Client: A tyrosine on one strand of my target, a JAB domain-containing protein from Caulobacteraceae, lies right against the first helix of my 89-residue minibinder.

Target: MPRLRLAPGMNQDVVGVLVDRAALAKVRGLAGRSRFEMETGGVLVGCRRGGYLHVTDASAPQASDRASPFRFWRSPQGHQAFAEAAWRKSRGHVSYIGEWHSHPEDEPSPSSIDRQSWATTFASHQRPLVFVIVGRQGLWLSVQSSSASAKALIVREDDGTGQLFS

Starting binder: MKSNKTIEEVRRIIELHYYLSLAPKYGQDPEELIDIYYDNLPDIDVEGMSEEEKYEFVKEKLSELGILEKLTDKQTYAMAQVILALRAQ

In silico complex, binder last:
Amino acid sequence: MPRLRLAPGMNQDVVGVLVDRAALAKVRGLAGRSRFEMETGGVLVGCRRGGYLHVTDASAPQASDRASPFRFWRSPQGHQAFAEAAWRKSRGHVSYIGEWHSHPEDEPSPSSIDRQSWATTFASHQRPLVFVIVGRQGLWLSVQSSSASAKALIVREDDGTGQLFS
Amino acid sequence: MKSNKTIEEVRRIIELHYYLSLAPKYGQDPEELIDIYYDNLPDIDVEGMSEEEKYEFVKEKLSELGILEKLTDKQTYAMAQVILALRAQ
């Protein structure tokens, strides 16, 4: 019988991103609440296991955040408390895994400012991160796993419990 | 496509790695734990067992390794199901 080896992740390579239905619904609902008049956003929480990033929840915009129609500035305190609560409730299983924000276009794509912000965030965390942009109809998902430009992923499966991107 | 795994399979992989991450509390290396199960399972015929019987078989093996006392029944069940799935390949 051949041995199955669970090789450790090599060079922070990401096989895919699984996003739970509840997390998808939450970010879409939060973005829709603003009617896309002002950008909104928050952090993503989940885990990194077996080469997969698993997104389980997202924080809501906080009163201390700043926004314009073209940019969102996340204030760290409320979002950090959200991630800490998720970490405590999960006994360390769930933690900060990335960020989300909204764009007013139907099918969002990152700006050069978005890509620079993602690279800066990656440099300070040095772990693979998920970045999501929610538009009026579509959703952009990418992974930053190096100093290179973030890699866009597309939905490969939706089974009603979540979406698998790769 | 790079991966042909289903969402259900991905969830099992994530659960396996989570439950195996608990192994260091018992002095076990996760990869060594998987090797131990591959070395032990081929000696026992699980053909013809119900799903409940397969679960109890793996649970008994986990108990022999001394790792069950720190896991909930739900965690034990999930770990056993993933190990059985990996061994059935």

What surrounds that tyrosine?

Consultant: Target Tyr52 joins target Leu18 and Leu164 in a nonpolar patch under the binder's helix 1, while helix 2 meets the target's arginine-bearing N-terminal loop. All structures and outcomes here are computed predictions, so experiments might show something different. Each round mutates the template, meaning the best binder so far.

Client: Does Ile14Gln with Ile34Pro sacrifice binding strength?

Consultant: Yes, predicted strength drops. Binder Ile14, in helix 1, rests against target Arg49, Tyr52 and His54; the polar glutamine loses Tyr52, and the binder shifts. Position 34 has no stable contact either way, but proline could distort helix 2, so either mutation may be responsible.

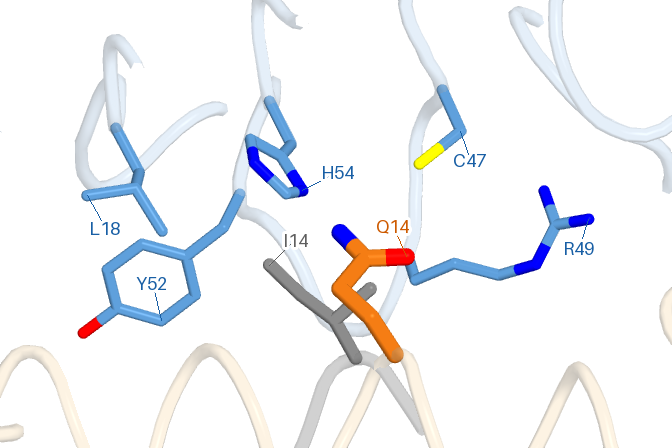
Ile14Gln near target Arg49, Tyr52 and His54, with the old side chain gray, the new one orange and target residues blue. In every panel, a dashed line is a polar contact in that particular model; the description keeps to bonds found in a majority of the models.

Client: Do Ile34Val and Asp73Glu make a better or a worse binder?

Consultant: Neither; it is predicted to stay comparable. The valine only grazes target Arg3, Leu4 and Leu6, and binder position 73, in helix 4, stays out of contact.

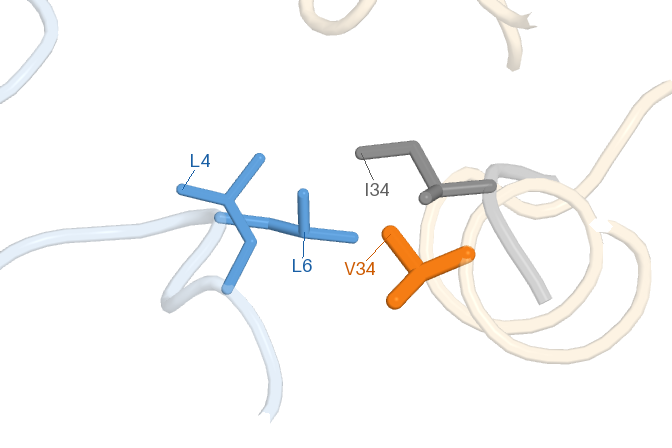
Ile34Val beside target Leu4 and Leu6.

Client: Does pairing Ile34Val with Thr6Ser weaken or strengthen the association?

Consultant: It does neither in the model, although the binder repositions. Threonine and serine both just brush target Glu157 from a binder loop, and the valine makes no lasting contact.

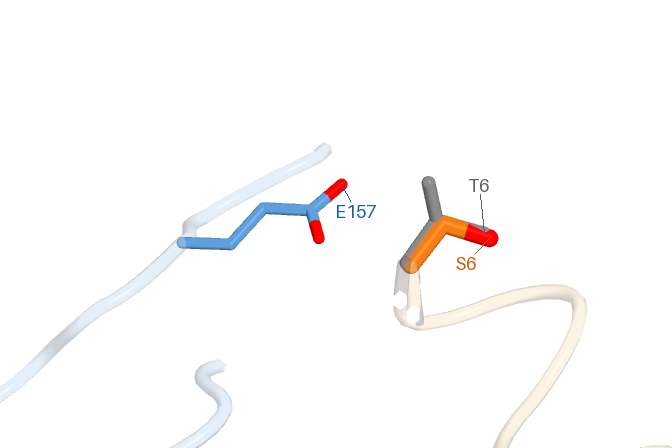
Thr6Ser beside target Glu157.

Client: Is binding lower or higher after Ile7Tyr and His17Tyr?

Consultant: Far lower, by prediction. In helix 1, binder Ile7 nestles among target Leu18, Leu164 and the Glu157 to Asp159 stretch, while binder His17 meets target Leu6, Arg49 and Gly50. The variant cannot be placed reliably, so its contacts are unknown. Tyrosine may be too bulky at position 7, but this round cannot separate the mutations.

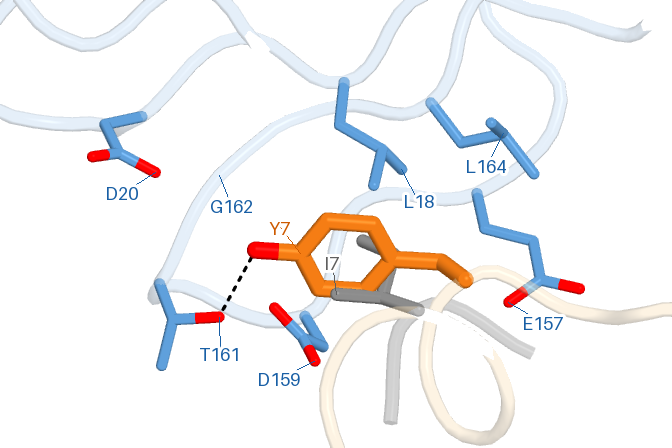
Ile7Tyr among target Leu18, Glu157, Asp159 and Leu164.

Client: Do Leu16Val and Ile34Ala cost any strength?

Consultant: No, computed strength is preserved. Neither binder position holds the target steadily before or after, which may be why smaller side chains are tolerated.

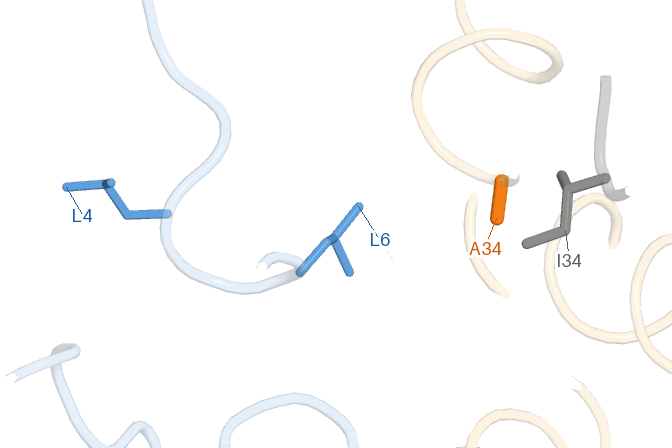
Ile34Ala near target Leu4 and Leu6.

Client: Is the binder better or worse with Ile34Met and Asp35Leu?

Consultant: It is expected to be comparable. Binder Asp35, in helix 2, forms salt bridges with target Arg3 and Arg5; leucine instead leans on target Leu4, perhaps offsetting the lost charge pairing with nonpolar contact. The methionine finds no steady partner.

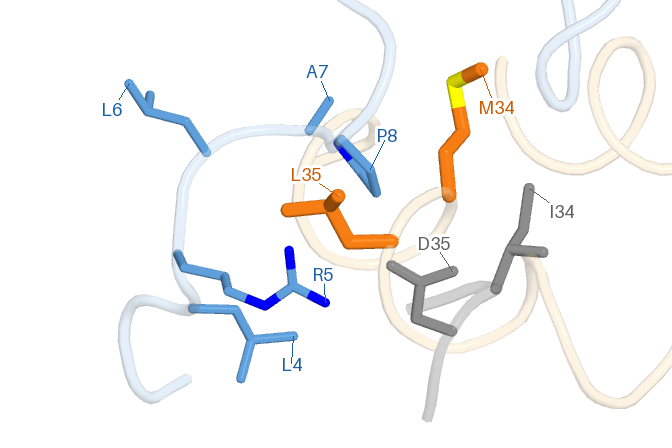
Asp35Leu and Ile34Met near target Leu4, Arg5 and Leu6, with the old binder laid onto the new pose.

Client: Does the Met1Tyr, Tyr38Trp variant weaken or strengthen the association?

Consultant: Neither, as modelled. Binder Tyr38, in helix 2, touches target Met1, and tryptophan gives that up, suggesting the contact matters little. The binder's own first residue stays unengaged.

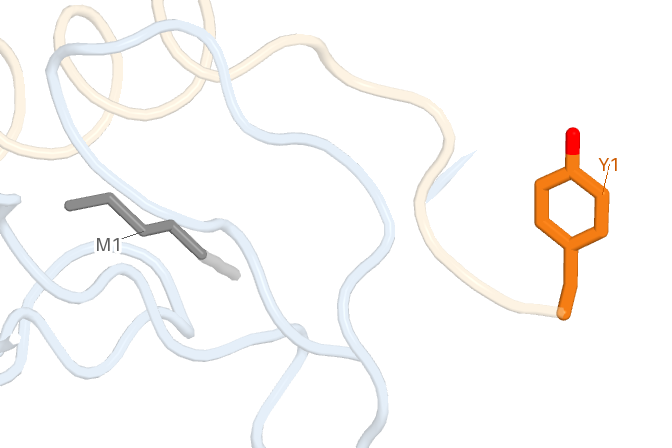
Met1Tyr, with the old binder laid onto the new pose and no target residue close enough to draw.

Client: Is binding lower or higher after Val10Phe and His17Thr?

Consultant: Predicted binding is much lower, with no dependable placement. Binder Val10 sits against target Leu18, Tyr52 and Leu164, where a phenyl ring could wedge helix 1 away. Threonine might also fall short of the loops that histidine reaches.

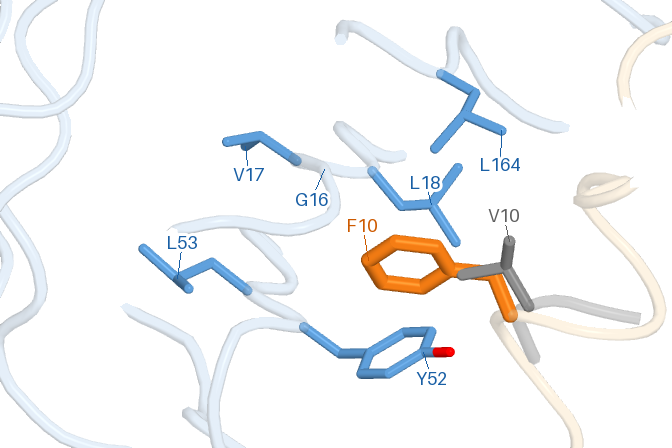
Val10Phe among target Leu18, Tyr52 and Leu164.

Client: Do Ile14Thr and Ile34Glu sacrifice strength?

Consultant: Yes, modelled strength falls. Threonine keeps target Arg49 and picks up Cys47, but loses the target's Tyr52 and His54; glutamate merely skims the N-terminal loop. Contacts elsewhere rearrange too. Both polar replacements at binder position 14 lose the tyrosine, suggesting a nonpolar preference, though neither comes alone.

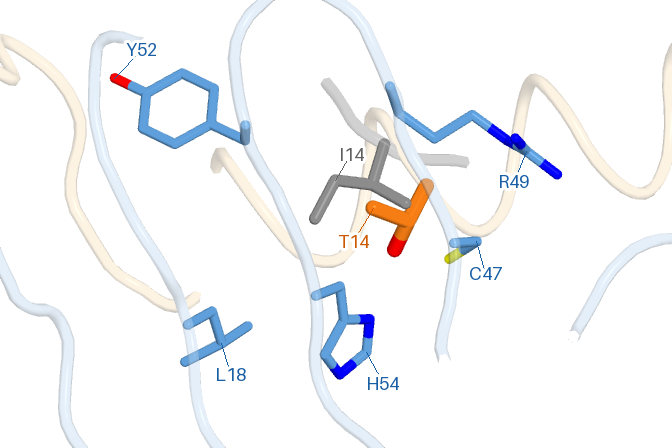
Ile14Thr near target Cys47, Arg49, Tyr52 and His54.

Client: Would Met1Tyr with Arg11Trp give a better or a worse binder?

Consultant: A far worse one, by prediction, with no trustworthy bound arrangement. Binder Arg11, in helix 1, lies on target Leu18, forms a salt bridge with target Asp20 and hydrogen-bonds to target Thr161. Tryptophan cannot reproduce that charged network. Since Met1Tyr is tolerated in an earlier pairing, losing arginine is the likelier cause.

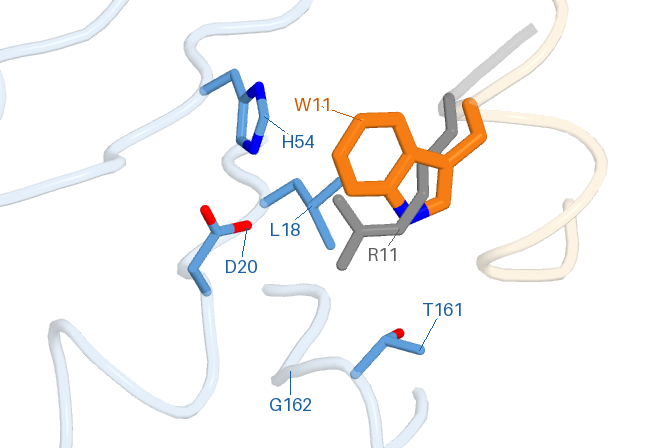
Arg11Trp near target Leu18, Asp20 and Thr161.

Client: Do Ile7Gln and Glu31Phe weaken or strengthen the association?

Consultant: They weaken it greatly in the model, leaving the binder's position uncertain. Binder Glu31, in helix 2, only grazes the target's N-terminal loop, whereas binder Ile7 is closely surrounded. Putting a polar amide against the target's leucines is the more plausible problem.

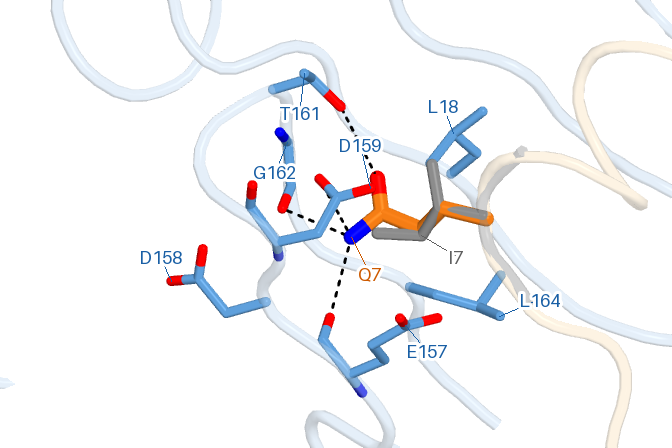
Ile7Gln among target Leu18, Glu157 and Leu164.

Client: Is binding lower or higher with Glu31Lys and Thr76Ile?

Consultant: Essentially the same, as computed, though the binder moves. Lysine loses glutamate's faint touch on target Leu6, Ala7 and Pro8, and binder position 76, in helix 4, stays uninvolved. The starting design remains the template.

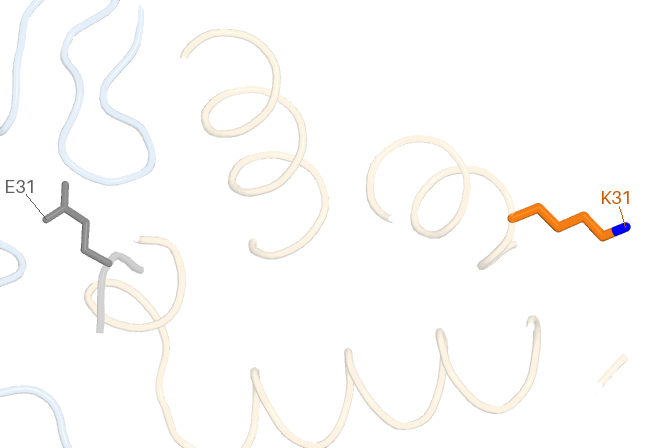
Glu31Lys, with the old binder laid onto the new pose and no target residue near enough to show.

Client: Do Glu31Gln and Met79Ile sacrifice strength?

Consultant: No, predicted strength improves, and both enter the template. Glutamine turns a glancing contact into hydrogen bonds with the backbone of target Leu4 and Leu6; unlike glutamate, its side chain can donate as well as accept them. Binder Pro30 also gains target Leu6, binder Ser21 bonds to target Arg49, and binder Ile13 reaches target Gly50. Position 79, in helix 4, remains out of contact, so glutamine is the likelier contributor, though it is not isolated.

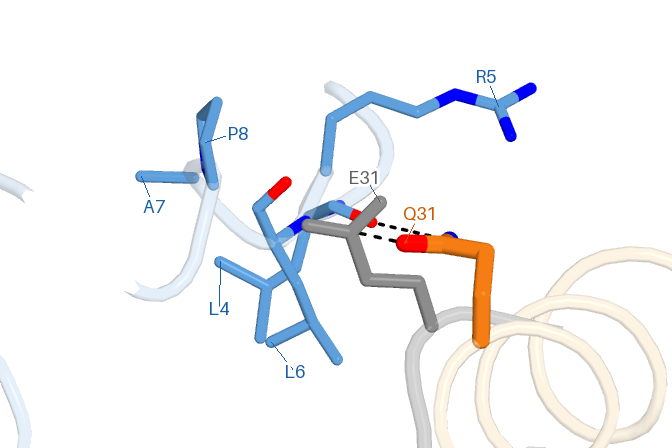
Glu31Gln beside target Leu4, Arg5 and Leu6.

Client: Do Ile7Lys and Ile14Arg make this template better or worse?

Consultant: Much worse, the model predicts, and no reliable complex emerges. Both isoleucines cover nonpolar surface, around target Leu18 and Tyr52 respectively. Burying charges there is probably costly, even with acidic target residues near position 7, and the new arginine might repel target Arg49.

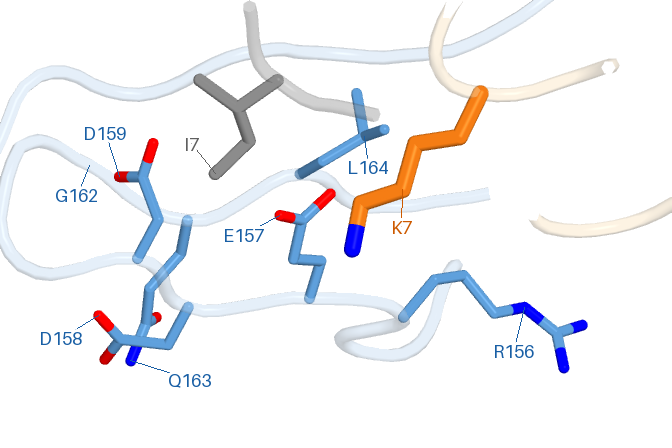
Ile7Lys near target Glu157, Asp158, Asp159 and Leu164, with the variant laid onto the earlier design's pose.

Client: Does the His17Tyr, Ala78Val variant weaken or strengthen the association?

Consultant: It strengthens the modelled association, and both mutations join the template. The histidine it replaces touches target Arg49 and Gly50; tyrosine keeps those and reaches target Leu6, although binder Ile13 loses target Gly50. The larger ring plausibly bridges the loops better. Position 78, in helix 4, makes no steady contact but could help indirectly. This also points to Ile7Tyr as the trouble in the earlier pairing with His17Tyr.

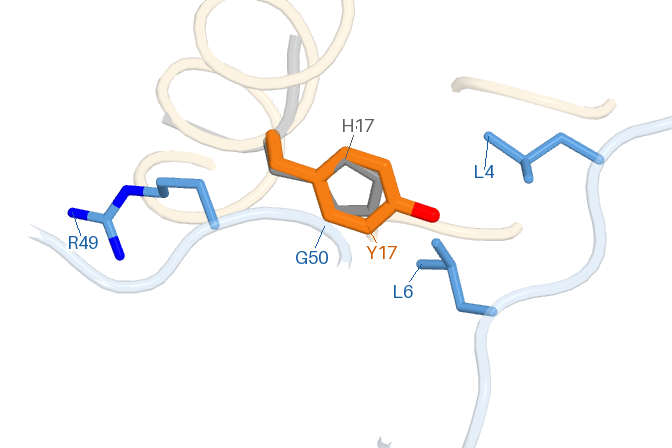
His17Tyr near target Leu6, Arg49 and Gly50.

Client: Is binding lower or higher after Ile7Phe and Tyr17Arg?

Consultant: It is expected to be far lower, with no credible placement. Phenylalanine is nonpolar but may overfill isoleucine's niche by target Leu18 and Leu164, while arginine replaces a ring with positive charge beside target Arg49. Either could hurt.

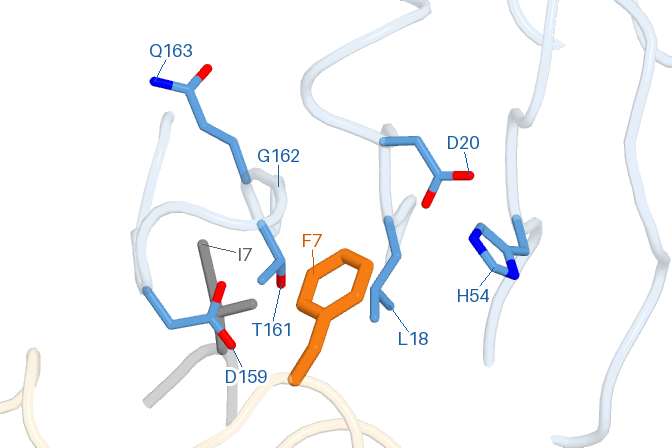
Ile7Phe near target Leu18, Asp159 and Gln163.

Client: Do Pro30Val and Gln31Lys give up binding strength?

Consultant: Yes, a great deal, by prediction. Proline's contact with target Leu6 and glutamine's backbone bonds vanish, and neither replacement engages. Binder Ile34 also loses target Leu4, and binder Asp39 its salt bridge with target Arg3. Lysine's earlier harmlessness at position 31 may reflect how little contact glutamate has to lose, though removing proline could matter too.

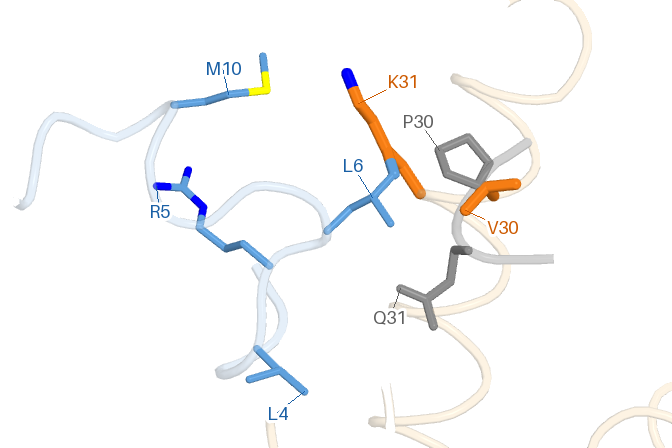
Gln31Lys and Pro30Val near target Leu4, Arg5 and Leu6.

Client: Do Arg11Tyr and Tyr38Phe yield a better or a worse binder?

Consultant: A far worse one in the predictions, with its placement unresolved. Binder Tyr38 rests on target Arg3 in this template, and phenylalanine removes only its hydroxyl. The likelier damage is losing arginine's bonds to target Asp20 and Thr161, as with tryptophan.

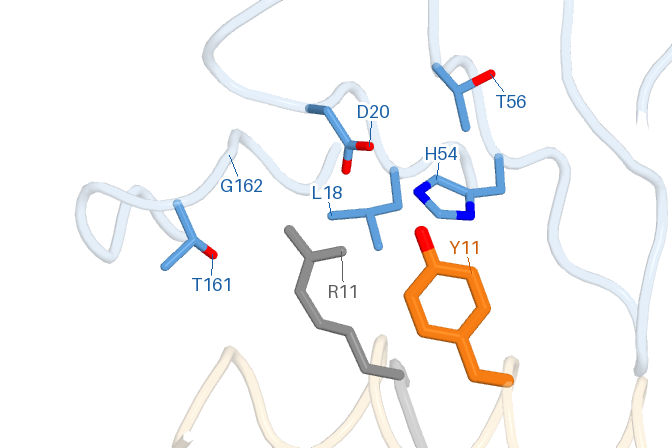
Arg11Tyr near target Leu18, Asp20 and Thr161, with the variant laid onto the earlier design's pose.

Client: Which design comes out best overall?

Consultant: The one carrying His17Tyr, Glu31Gln, Ala78Val and Met79Ile. It is predicted to be far better than the start, with a confidently modelled interface.

Final binder: MKSNKTIEEVRRIIELYYYLSLAPKYGQDPQELIDIYYDNLPDIDVEGMSEEEKYEFVKEKLSELGILEKLTDKQTYVIAQVILALRAQ

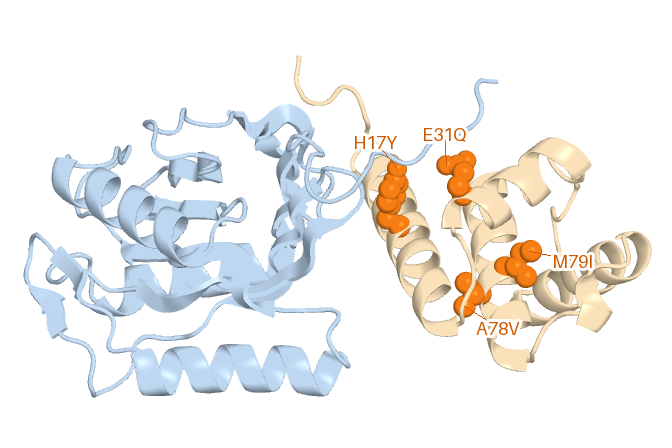
The final complex, with the target pale blue, the binder pale orange and side chains that differ from the start as orange spheres.

Client: What does this target want from a binder?

Consultant: The predictions favor branched, nonpolar side chains at binder positions 7, 10 and 14, covering target Leu18, Tyr52 and Leu164. They favor arginine at 11 for target Asp20 and Thr161, and tyrosine at 17 between target Leu6 and Arg49. On helix 2, they favor Pro30 and Gln31 against the target's N-terminal loop, with Asp35 and Asp39 facing its arginines, although leucine is tolerated at 35.

Because the mutations come in pairs, these individual preferences are inferences. Positions 34 and 38 appear more forgiving. The changes to avoid are aromatic rings at 7, 10 or 11, polar or charged side chains at 7 or 14, and anything that removes the hydrogen bonds from position 31 to the target's backbone.